The target is an mRNA interferase from Bacteria, and the binder is a nanobody; residues are numbered sequentially along each chain.

Target sequence: MQKHSKSYPKRGEIFIADLDPGFGREMRKKRPILVISNNTLNKNSNTLIMVPFSSIVPEFMGPNIVDIENEGLDKRSAIIVDQIRSVDKGRLINKVGNLTSYKLFEVEDALKIVLGLESLV
Starting nanobody, the first parent: EVQLVESGGGLVQAGESLRLSCAASGSIAGAFLGGWYRQPPGKQREGVAAIRRDDETVYAESVKGRFAISKANAKNTVYLQMNSLRPEDTAVYYCKVLTPYGYYWGQGTQVTVSS

Predicted structure:
Amino acid sequence: MQKHSKSYPKRGEIFIADLDPGFGREMRKKRPILVISNNTLNKNSNTLIMVPFSSIVPEFMGPNIVDIENEGLDKRSAIIVDQIRSVDKGRLINKVGNLTSYKLFEVEDALKIVLGLESLV
Amino acid sequence: EVQLVESGGGLVQAGESLRLSCAASGSIAGAFLGGWYRQPPGKQREGVAAIRRDDETVYAESVKGRFAISKANAKNTVYLQMNSLRPEDTAVYYCKVLTPYGYYWGQGTQVTVSS
């Protein structure tokens, strides 16, 4: 059996990524990001789809914000799902953790809302 | 305005069961996710179980196999069946729902499990 399975970023993994340069209101800087693209894409493409973390957690949260409550990070943070973005894998610096299945559920449903993918009924 | 009201908490002995209910008193049309969180004494709030519109569920590892989440859409209610309770399950249990307008939380219900 060939042992050369390529290492690749997987759905649900959290990486530090360099998001500079950005444009306008796009989130920038080195920051944690969540890989949300499926693993077929993650394995076979030079790009992946991610949502970024913010260490600024607003007092009032719309459906675009998922409070992480310290899951695998040292400080409370939030995922800003409407900042969903395709990025080149070269932006990834290092893996720092995995999101729990519970929080991944929340991110997925927040994405459905902000992307308009489900009826309100 | 949406209000969530939890009920069913109380004092029980280890090994016993409780059923928590979370009833909405306003419209939660389009609710995407219903769930339960708990806050043990002196600790941060943690997720326990969640259920989607299509009945897909997720559980924290510490409760898997012992707790079951369910819903009754006609009653606008989410339930948490808590079996084989342990002292470490002692916490205030909070209901949470996600809607297109954001998240709504209940006020919490105390569950105390004595040995």

Everything reported here is computed: a structure prediction model, not a laboratory assay, supplies both the contacts and the verdict on each candidate.

The first candidate carries p.Phe32Tyr in CDR1. Computed binding is essentially unchanged, and the parent is retained. In the parent, Phe32 packs on the target's Asp109, Ile113 and Glu118. Tyr32 keeps all three contacts and adds packing on the target's Lys112. The two side chains are both large and aromatic, which probably explains why the exchange costs nothing, while the added hydroxyl brings no predicted benefit.

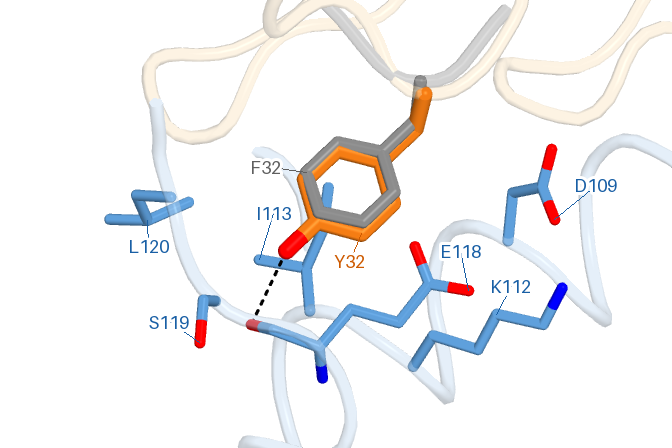
Close-up of p.Phe32Tyr near target residues Asp109, Lys112, Ile113 and Glu118, with the old side chain in gray, the new one in orange and the target's residues in blue. The close-ups each come from a single predicted structure, whose polar contacts are dashed; the text follows the consensus of the predictions, so the two can differ.

The next candidate combines p.Ala29Ile in CDR1 with p.Arg52Met and p.Glu56Met in CDR2. It is expected to be a weaker binder than the parent, which stays in place. Ala29 has no steady contact with the target. Arg52, by contrast, forms salt bridges with the target's Glu108 and Asp109, hydrogen-bonds to the backbone of Phe105 and packs on Phe105 and Asp109, although it also lies close to the like-charged Lys112. Glu56 packs on Phe105. None of the three new side chains is placed with confidence. Methionine cannot form a salt bridge, so the loss of charge at position 52 is a likely contributor, but the three mutations are not separated.

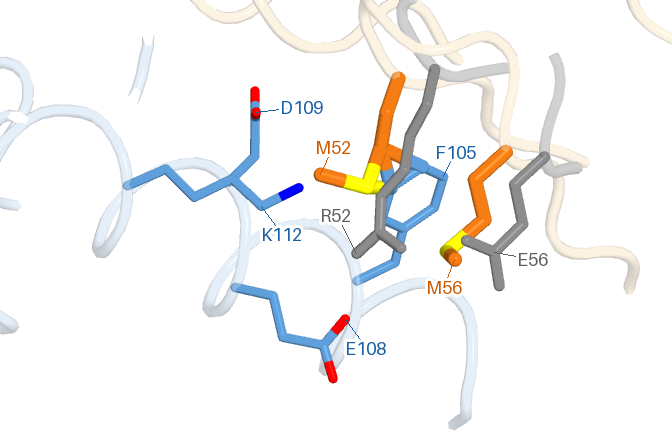
Close-up of p.Arg52Met and p.Glu56Met, with target residues Phe105, Glu108, Asp109 and Lys112 shown.

In CDR3, p.Tyr103His is tested alone. Computed binding goes up, and this candidate becomes the new parent. Tyr103 makes only marginal contact with the target's Gly62, Ile65, Val66 and Ala110. His103 packs on Met61 and hydrogen-bonds to the backbone of Ile65, and the neighboring Leu98 of the binder now also packs on the target's Ala110. The gain plausibly reflects a smaller, polar ring that finds a hydrogen bond where the tyrosine made only loose contact.

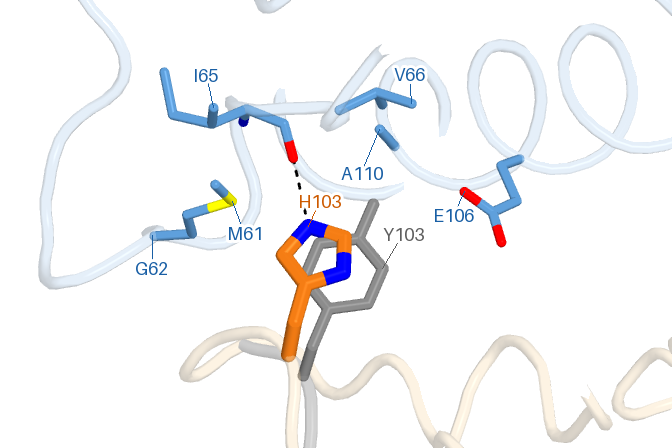
Close-up of p.Tyr103His, with target residues Met61, Gly62, Ile65, Val66 and Ala110 among those shown.

With His103 in place, a candidate pairs p.Glu56Asn in CDR2 with p.Lys96Ser in CDR3. The calculation strongly disfavors it, and the parent is kept. Glu56 packs on the target's Phe105. Lys96 forms a salt bridge with the target's Glu106 while sitting near the like-charged Lys103. Neither replacement has a confidently modelled position. Serine is short and uncharged, so it cannot replace the salt bridge, which may account for part of the drop; the share due to Asn56 cannot be told from this pair.

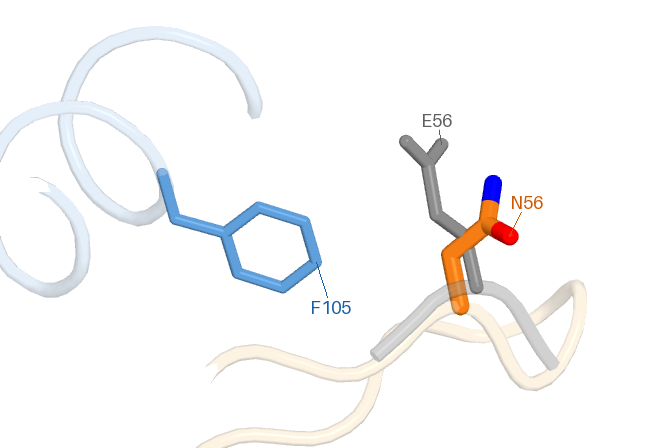
Close-up of p.Glu56Asn, with the target's Phe105 shown.

Position 96 is then changed on its own, by p.Lys96Tyr. The calculation finds no real difference, so the parent does not change. The salt bridge to the target's Glu106 is gone, but Tyr96 packs on that same residue, and the binder's His103 gains a hydrogen bond to the backbone of the target's Gly62. A large aromatic side chain, no longer facing Lys103 with a matching charge, may offset the lost salt bridge. Lysine therefore does not appear indispensable here.

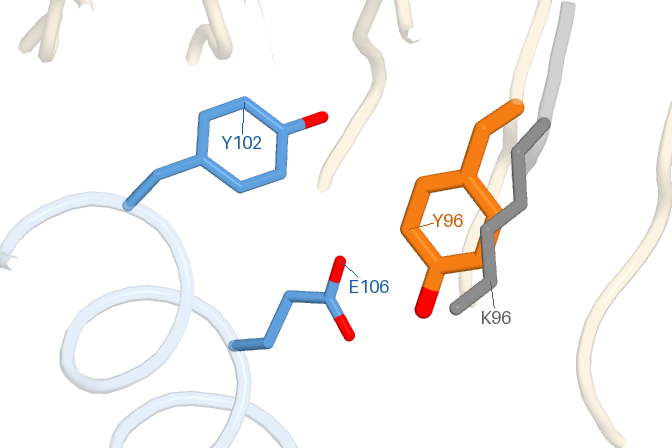
Close-up of p.Lys96Tyr, with target residues Tyr102 and Glu106 shown.

The mutation p.Phe32Tyr returns, now alongside His103. Once more, computed binding stays level and the parent is unchanged. Phe32 packs on the target's Asp109, Lys112 and Ile113 in this parent, and Tyr32 packs on the same three residues. The unchanged contacts agree with the unchanged outcome: either aromatic ring seems to suit this stretch of helix.

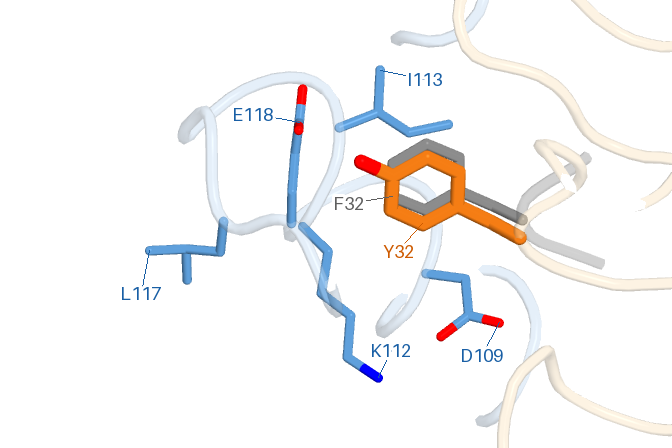
Close-up of p.Phe32Tyr in the His103 background, with target residues Asp109, Lys112 and Ile113 among those shown.

A triple candidate joins p.Phe32Tyr with two CDR3 mutations, p.Pro100Ala and p.Tyr101Gln. It is computed to be neither more nor less favorable than the parent, which remains. Tyr32 packs on the target's Lys112, Ile113 and Glu118 and hydrogen-bonds to Glu118, but no longer packs on Asp109. Residue 100 only grazes the target's Pro63 and Ile113, and residue 101 only grazes Pro63, before and after alike. Leu98 of the binder loses its packing on the target's Ala110. Small gains and losses may cancel, and the two CDR3 side chains have little contact to lose.

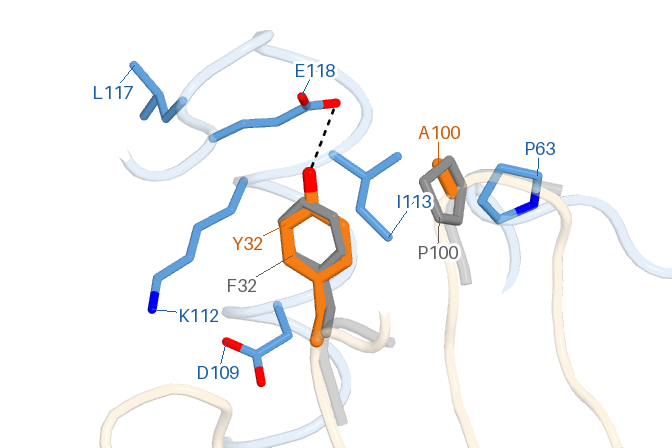
Close-up of p.Phe32Tyr and p.Pro100Ala, with target residues Pro63, Asp109, Lys112, Ile113 and Glu118 among those shown.

The following candidate has p.Leu33Tyr in CDR1 and p.Pro100Thr in CDR3. Its predicted binding matches the parent's, and the parent is kept. Leu33 packs on the target's Phe105, Glu106 and Asp109; Tyr33 does the same and adds a hydrogen bond to Glu106. Thr100 touches Pro63 and Ile113 as lightly as proline did. Elsewhere, the binder's Arg52 gains a hydrogen bond to the backbone of the target's Phe105, while Leu98 stops packing on Ala110. The larger, polar tyrosine appears to be tolerated at position 33, without a predicted advantage.

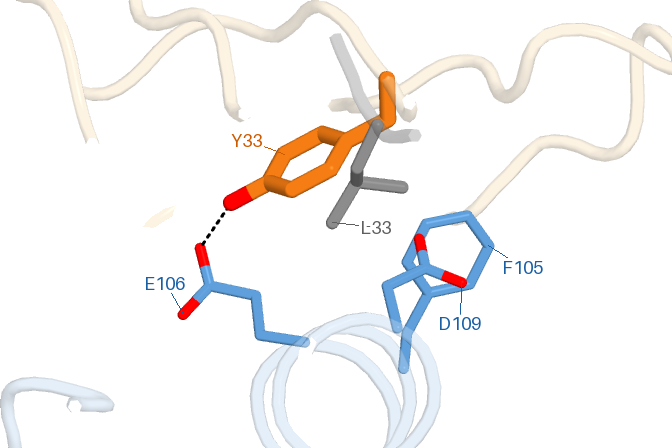
Close-up of p.Leu33Tyr, with target residues Phe105, Glu106 and Asp109 shown.

Three CDR1 mutations come together in the next candidate: p.Ala31Ile, p.Phe32Tyr and p.Gly34Thr. It is expected to be a much stronger binder and becomes the parent. Tyr32 packs on the target's Lys112, Ile113 and Glu118, having given up Asp109. Residues 31 and 34 make no steady contact with the target either before or after the change. Because p.Phe32Tyr alone has twice made no difference, the large gain presumably depends on Ile31, Thr34 or the combination. The contacts do not show how; an effect on the loop itself is possible but unproven.

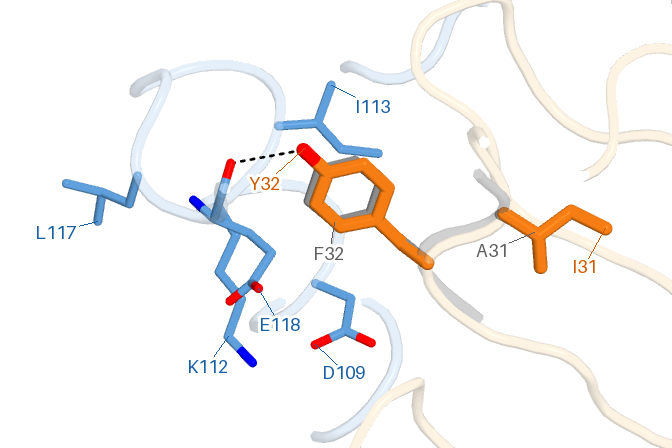
Close-up of p.Phe32Tyr and p.Ala31Ile, with target residues Asp109, Lys112, Ile113 and Glu118 among those shown.

On this new CDR1 background, p.Tyr101Gln is tried by itself. Computed binding holds steady, and the mutation is not carried forward. Tyr101 brushes the target's Phe60 and Pro63, and Gln101 does likewise. A side chain with so little contact probably contributes little, whether aromatic or polar.

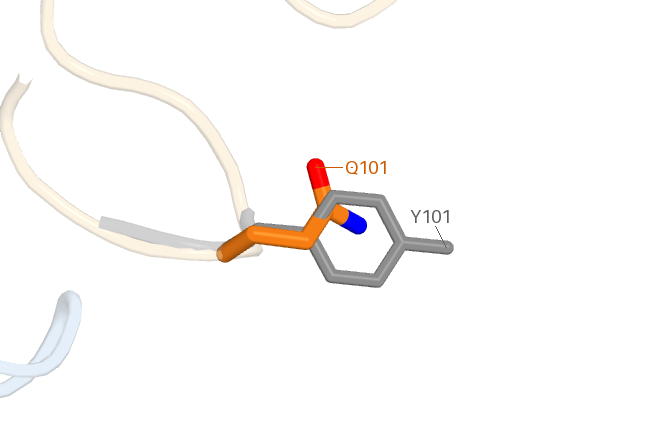
Close-up of p.Tyr101Gln, where no target residue is close enough to be drawn.

Two further CDR3 mutations, p.Leu98Val and p.Pro100Arg, make up the next candidate. Computed binding goes down sharply, and the parent stands. Leu98 packs on the target's Pro63, Asp109, Ala110 and Ile113, whereas Val98 is left with only a slight touch on Ile113. Arg100 barely meets Pro63. In CDR1, Tyr32 loses its packing on the target's Lys112 and Leu33 its packing on Asp109; new contacts from Ala50 and Arg52 to Phe105 do not make up the difference. Valine is shorter than leucine and probably fills this site less well, though the added arginine may share the blame.

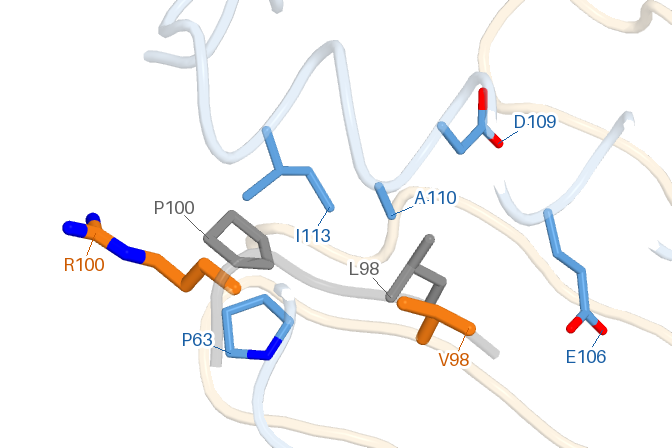
Close-up of p.Leu98Val and p.Pro100Arg, with target residues Pro63, Asp109, Ala110 and Ile113 among those shown.

In another pair, p.Tyr32Phe reverses the earlier CDR1 change and p.Ala50Ile enlarges a CDR2 residue. The candidate is computed to be far less favorable than the parent, which is retained. Phe32 keeps the tyrosine's packing on the target's Lys112, Ile113 and Glu118. Ile50 extends the alanine's contact with Tyr102 to Phe105 and Glu106. Around it, however, Leu33 no longer packs on Phe105, the backbone of Trp36 loses its hydrogen bond to Tyr102, and Tyr37 shifts its packing from Tyr102 to Glu106. The bulkier isoleucine may be displacing its neighbors, although the pair does not isolate its effect.

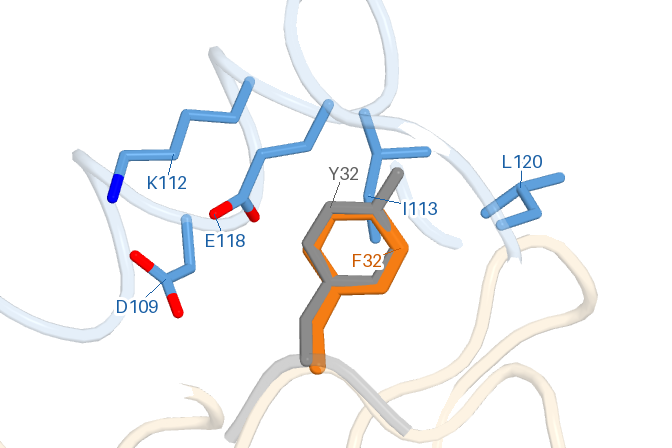
Close-up of p.Tyr32Phe, with target residues Asp109, Lys112, Ile113 and Glu118 among those shown.

Position 50 changes again in a candidate with p.Ala50Ser in CDR2 and p.Thr99Asn in CDR3. This too is strongly disfavored by the calculation, leaving the parent as it was. Ser50 retains packing on the target's Tyr102 and even adds a hydrogen bond to it. Asn99 makes the same faint contacts with Pro63 and Ile113 as threonine. Nothing in these contacts explains so large a loss, and the two mutations cannot be told apart.

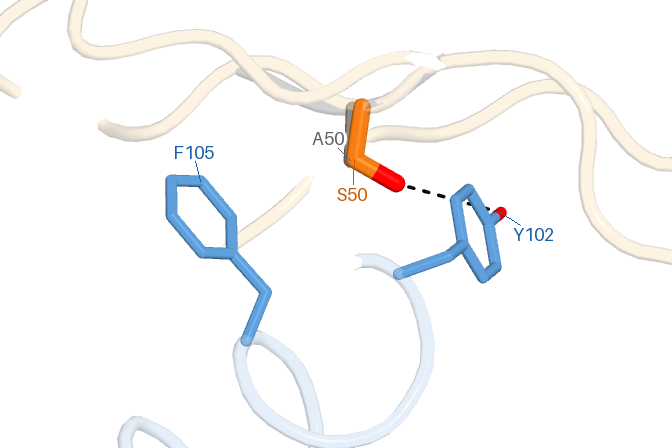
Close-up of p.Ala50Ser, with target residues Tyr102 and Phe105 shown.

The next candidate brings together p.Arg52Asn and p.Arg53Met in CDR2 and p.Leu98Val in CDR3. It is predicted to bind less well, and the parent is kept. Arg52's salt bridges with the target's Glu108 and Asp109 give way to a hydrogen bond from Asn52 to Asp109, with packing on Phe105 preserved. Arg53 loses its salt bridge with Glu118, and Met53 only skims Val121. Val98 packs on Pro63 alone. The binder's Lys96 also loses its salt bridge with Glu106, while Glu56 gains one with Lys112. Removing two positive charges opposite an acidic surface is a likely cost, but the shortened residue 98 clouds the attribution.

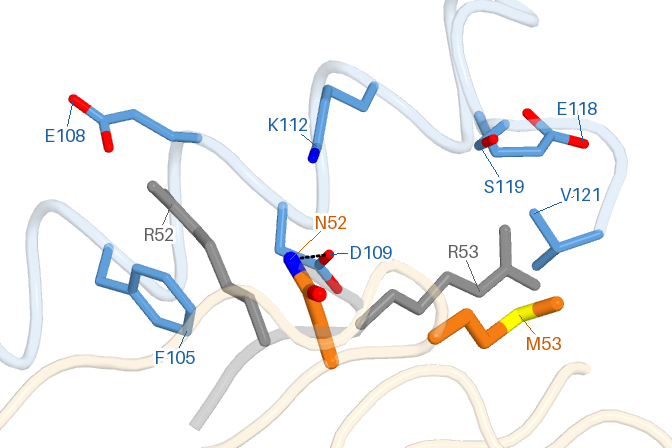
Close-up of p.Arg52Asn and p.Arg53Met, with target residues Phe105, Glu108, Asp109, Lys112 and Glu118 among those shown.

Next come p.Ala50Asn and p.Arg53Tyr in CDR2 with p.Thr99Ile in CDR3. Computed binding drops steeply, and the parent does not change. In the parent, Ala50 packs on the target's Tyr102, Arg53 pairs with the oppositely charged Glu118, and Thr99 scarcely reaches Pro63 and Ile113. None of the replacements is confidently placed. Tyrosine cannot supply arginine's positive charge, which may matter, but the three effects remain entangled.

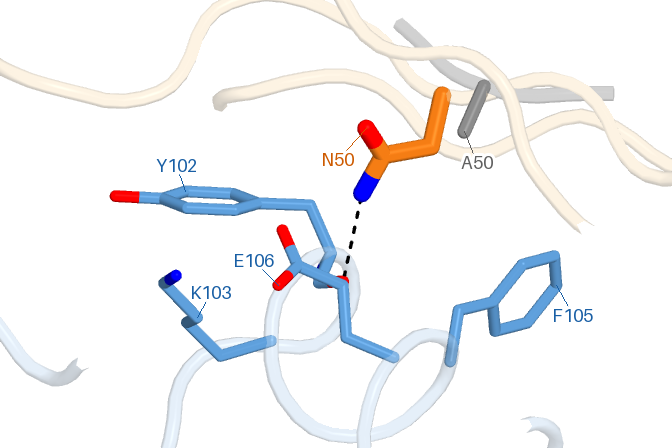
Close-up of p.Ala50Asn, with target residues Tyr102, Lys103, Phe105 and Glu106 shown.

A candidate with p.Gly30Ser in CDR1 and p.Pro100Ala in CDR3 follows. It is favored by the calculation and takes over as the parent. Residue 30 has no steady contact with the target as glycine or as serine, and Ala100 touches Pro63 and Ile113 as faintly as proline did. The direct contacts therefore leave the gain unexplained. An earlier candidate containing p.Pro100Ala was neutral, but p.Gly30Ser has not been tested alone, so credit stays with the pair.

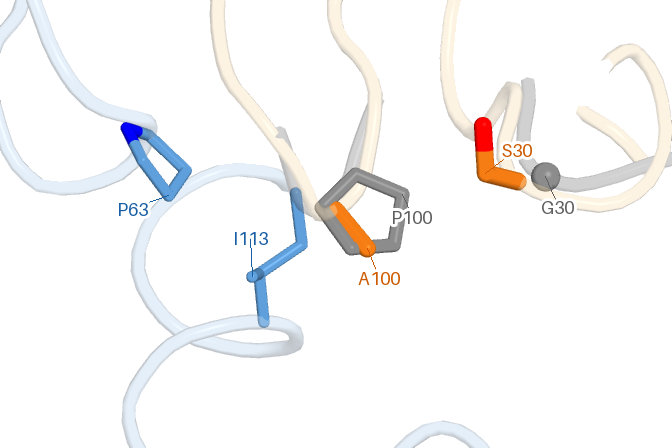
Close-up of p.Pro100Ala and p.Gly30Ser, with target residues Pro63 and Ile113 shown.

Onto this parent go p.Arg53Leu and p.Thr57Asp in CDR2 and p.Leu98Ile in CDR3. The result is expected to be a much weaker binder, and the parent is retained. Here Arg53 only lightly touches the target's Glu118 and Thr57 only lightly touches Phe105, whereas Leu98 packs on Pro63, Asp109, Ala110 and Ile113. All three new side chains lack a confident position. Isoleucine is as greasy as leucine but differently shaped, so a poorer fit at 98 is possible; the combination does not settle it.

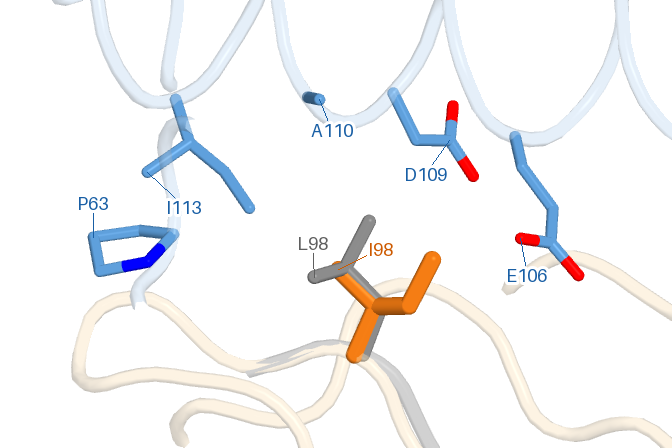
Close-up of p.Leu98Ile, with target residues Pro63, Asp109, Ala110 and Ile113 among those shown.

Position 98 is finally altered alone, by p.Leu98Gly. Computed binding falls heavily, and the parent is kept. Gly98 has no steady contact with the target, so the packing on Pro63, Asp109, Ala110 and Ile113 disappears. His103 also loses its hydrogen bond to the backbone of Ile65. Gln44 newly packs on the target's Asn70, and Arg52 hydrogen-bonds to the backbone of Phe105, without rescuing the candidate. With no other mutation present, the loss can be assigned to residue 98, most simply to the missing hydrophobic side chain.

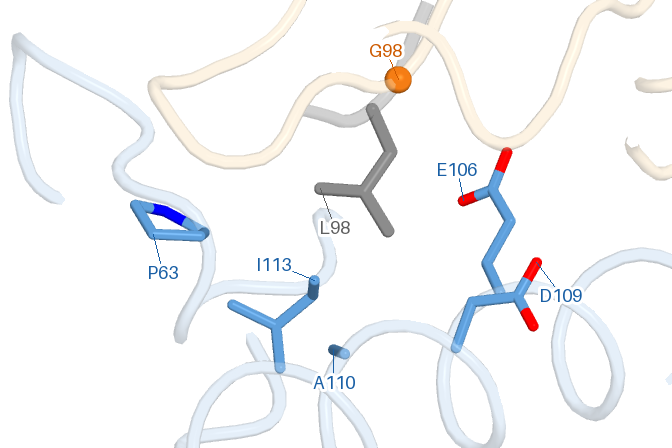
Close-up of p.Leu98Gly, with target residues Pro63, Asp109, Ala110 and Ile113 among those shown.

The best design overall is the parent that carries p.Gly30Ser, p.Ala31Ile, p.Phe32Tyr, p.Gly34Thr, p.Pro100Ala and p.Tyr103His. It is computed to be a far stronger binder than the starting nanobody, with moderate confidence in its modelled interface.

Final nanobody: EVQLVESGGGLVQAGESLRLSCAASGSIASIYLTGWYRQPPGKQREGVAAIRRDDETVYAESVKGRFAISKANAKNTVYLQMNSLRPEDTAVYYCKVLTAYGHYWGQGTQVTVSS

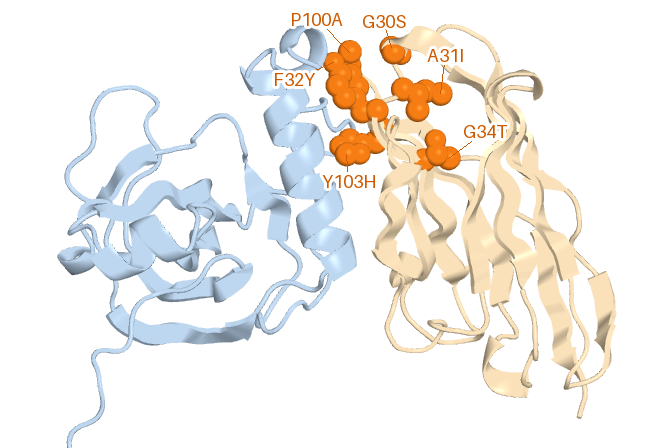
The whole final complex, with the target in pale blue, the binder in pale orange and the side chains that differ from the start as orange spheres.

For this target, the predictions favor a binder that sets a greasy CDR3 side chain against Pro63, Ala110 and Ile113. Leucine at 98 is the clearest requirement: glycine alone is strongly disfavored, and valine and isoleucine appear only in losing combinations. At 103, histidine is favored over tyrosine, with hydrogen bonds to the loop and strand backbone around Gly62 and Ile65. An aromatic residue suits position 32, where phenylalanine and tyrosine score alike when exchanged alone. Position 33 accepts leucine or, in a neutral pair, tyrosine.

The acidic patch of Glu108, Asp109 and Glu118 appears to reward positive charge at 52 and perhaps 53, since every candidate lacking either arginine does worse, though always with other mutations present. Lysine at 96 can pair with Glu106, but tyrosine serves about equally well; serine appears only in a losing pair. Keeping Glu56 is prudent on similarly mixed evidence. Small alanine at 50 is best left alone: isoleucine, serine and asparagine all accompany large losses, none tested singly. Positions 100 and 101 are more permissive, although arginine at 100 occurs only in a losing pair. Finally, CDR1 residues 30, 31 and 34 deserve attention despite touching nothing steadily, because the combinations that change them are predicted to help for reasons the contacts do not reveal.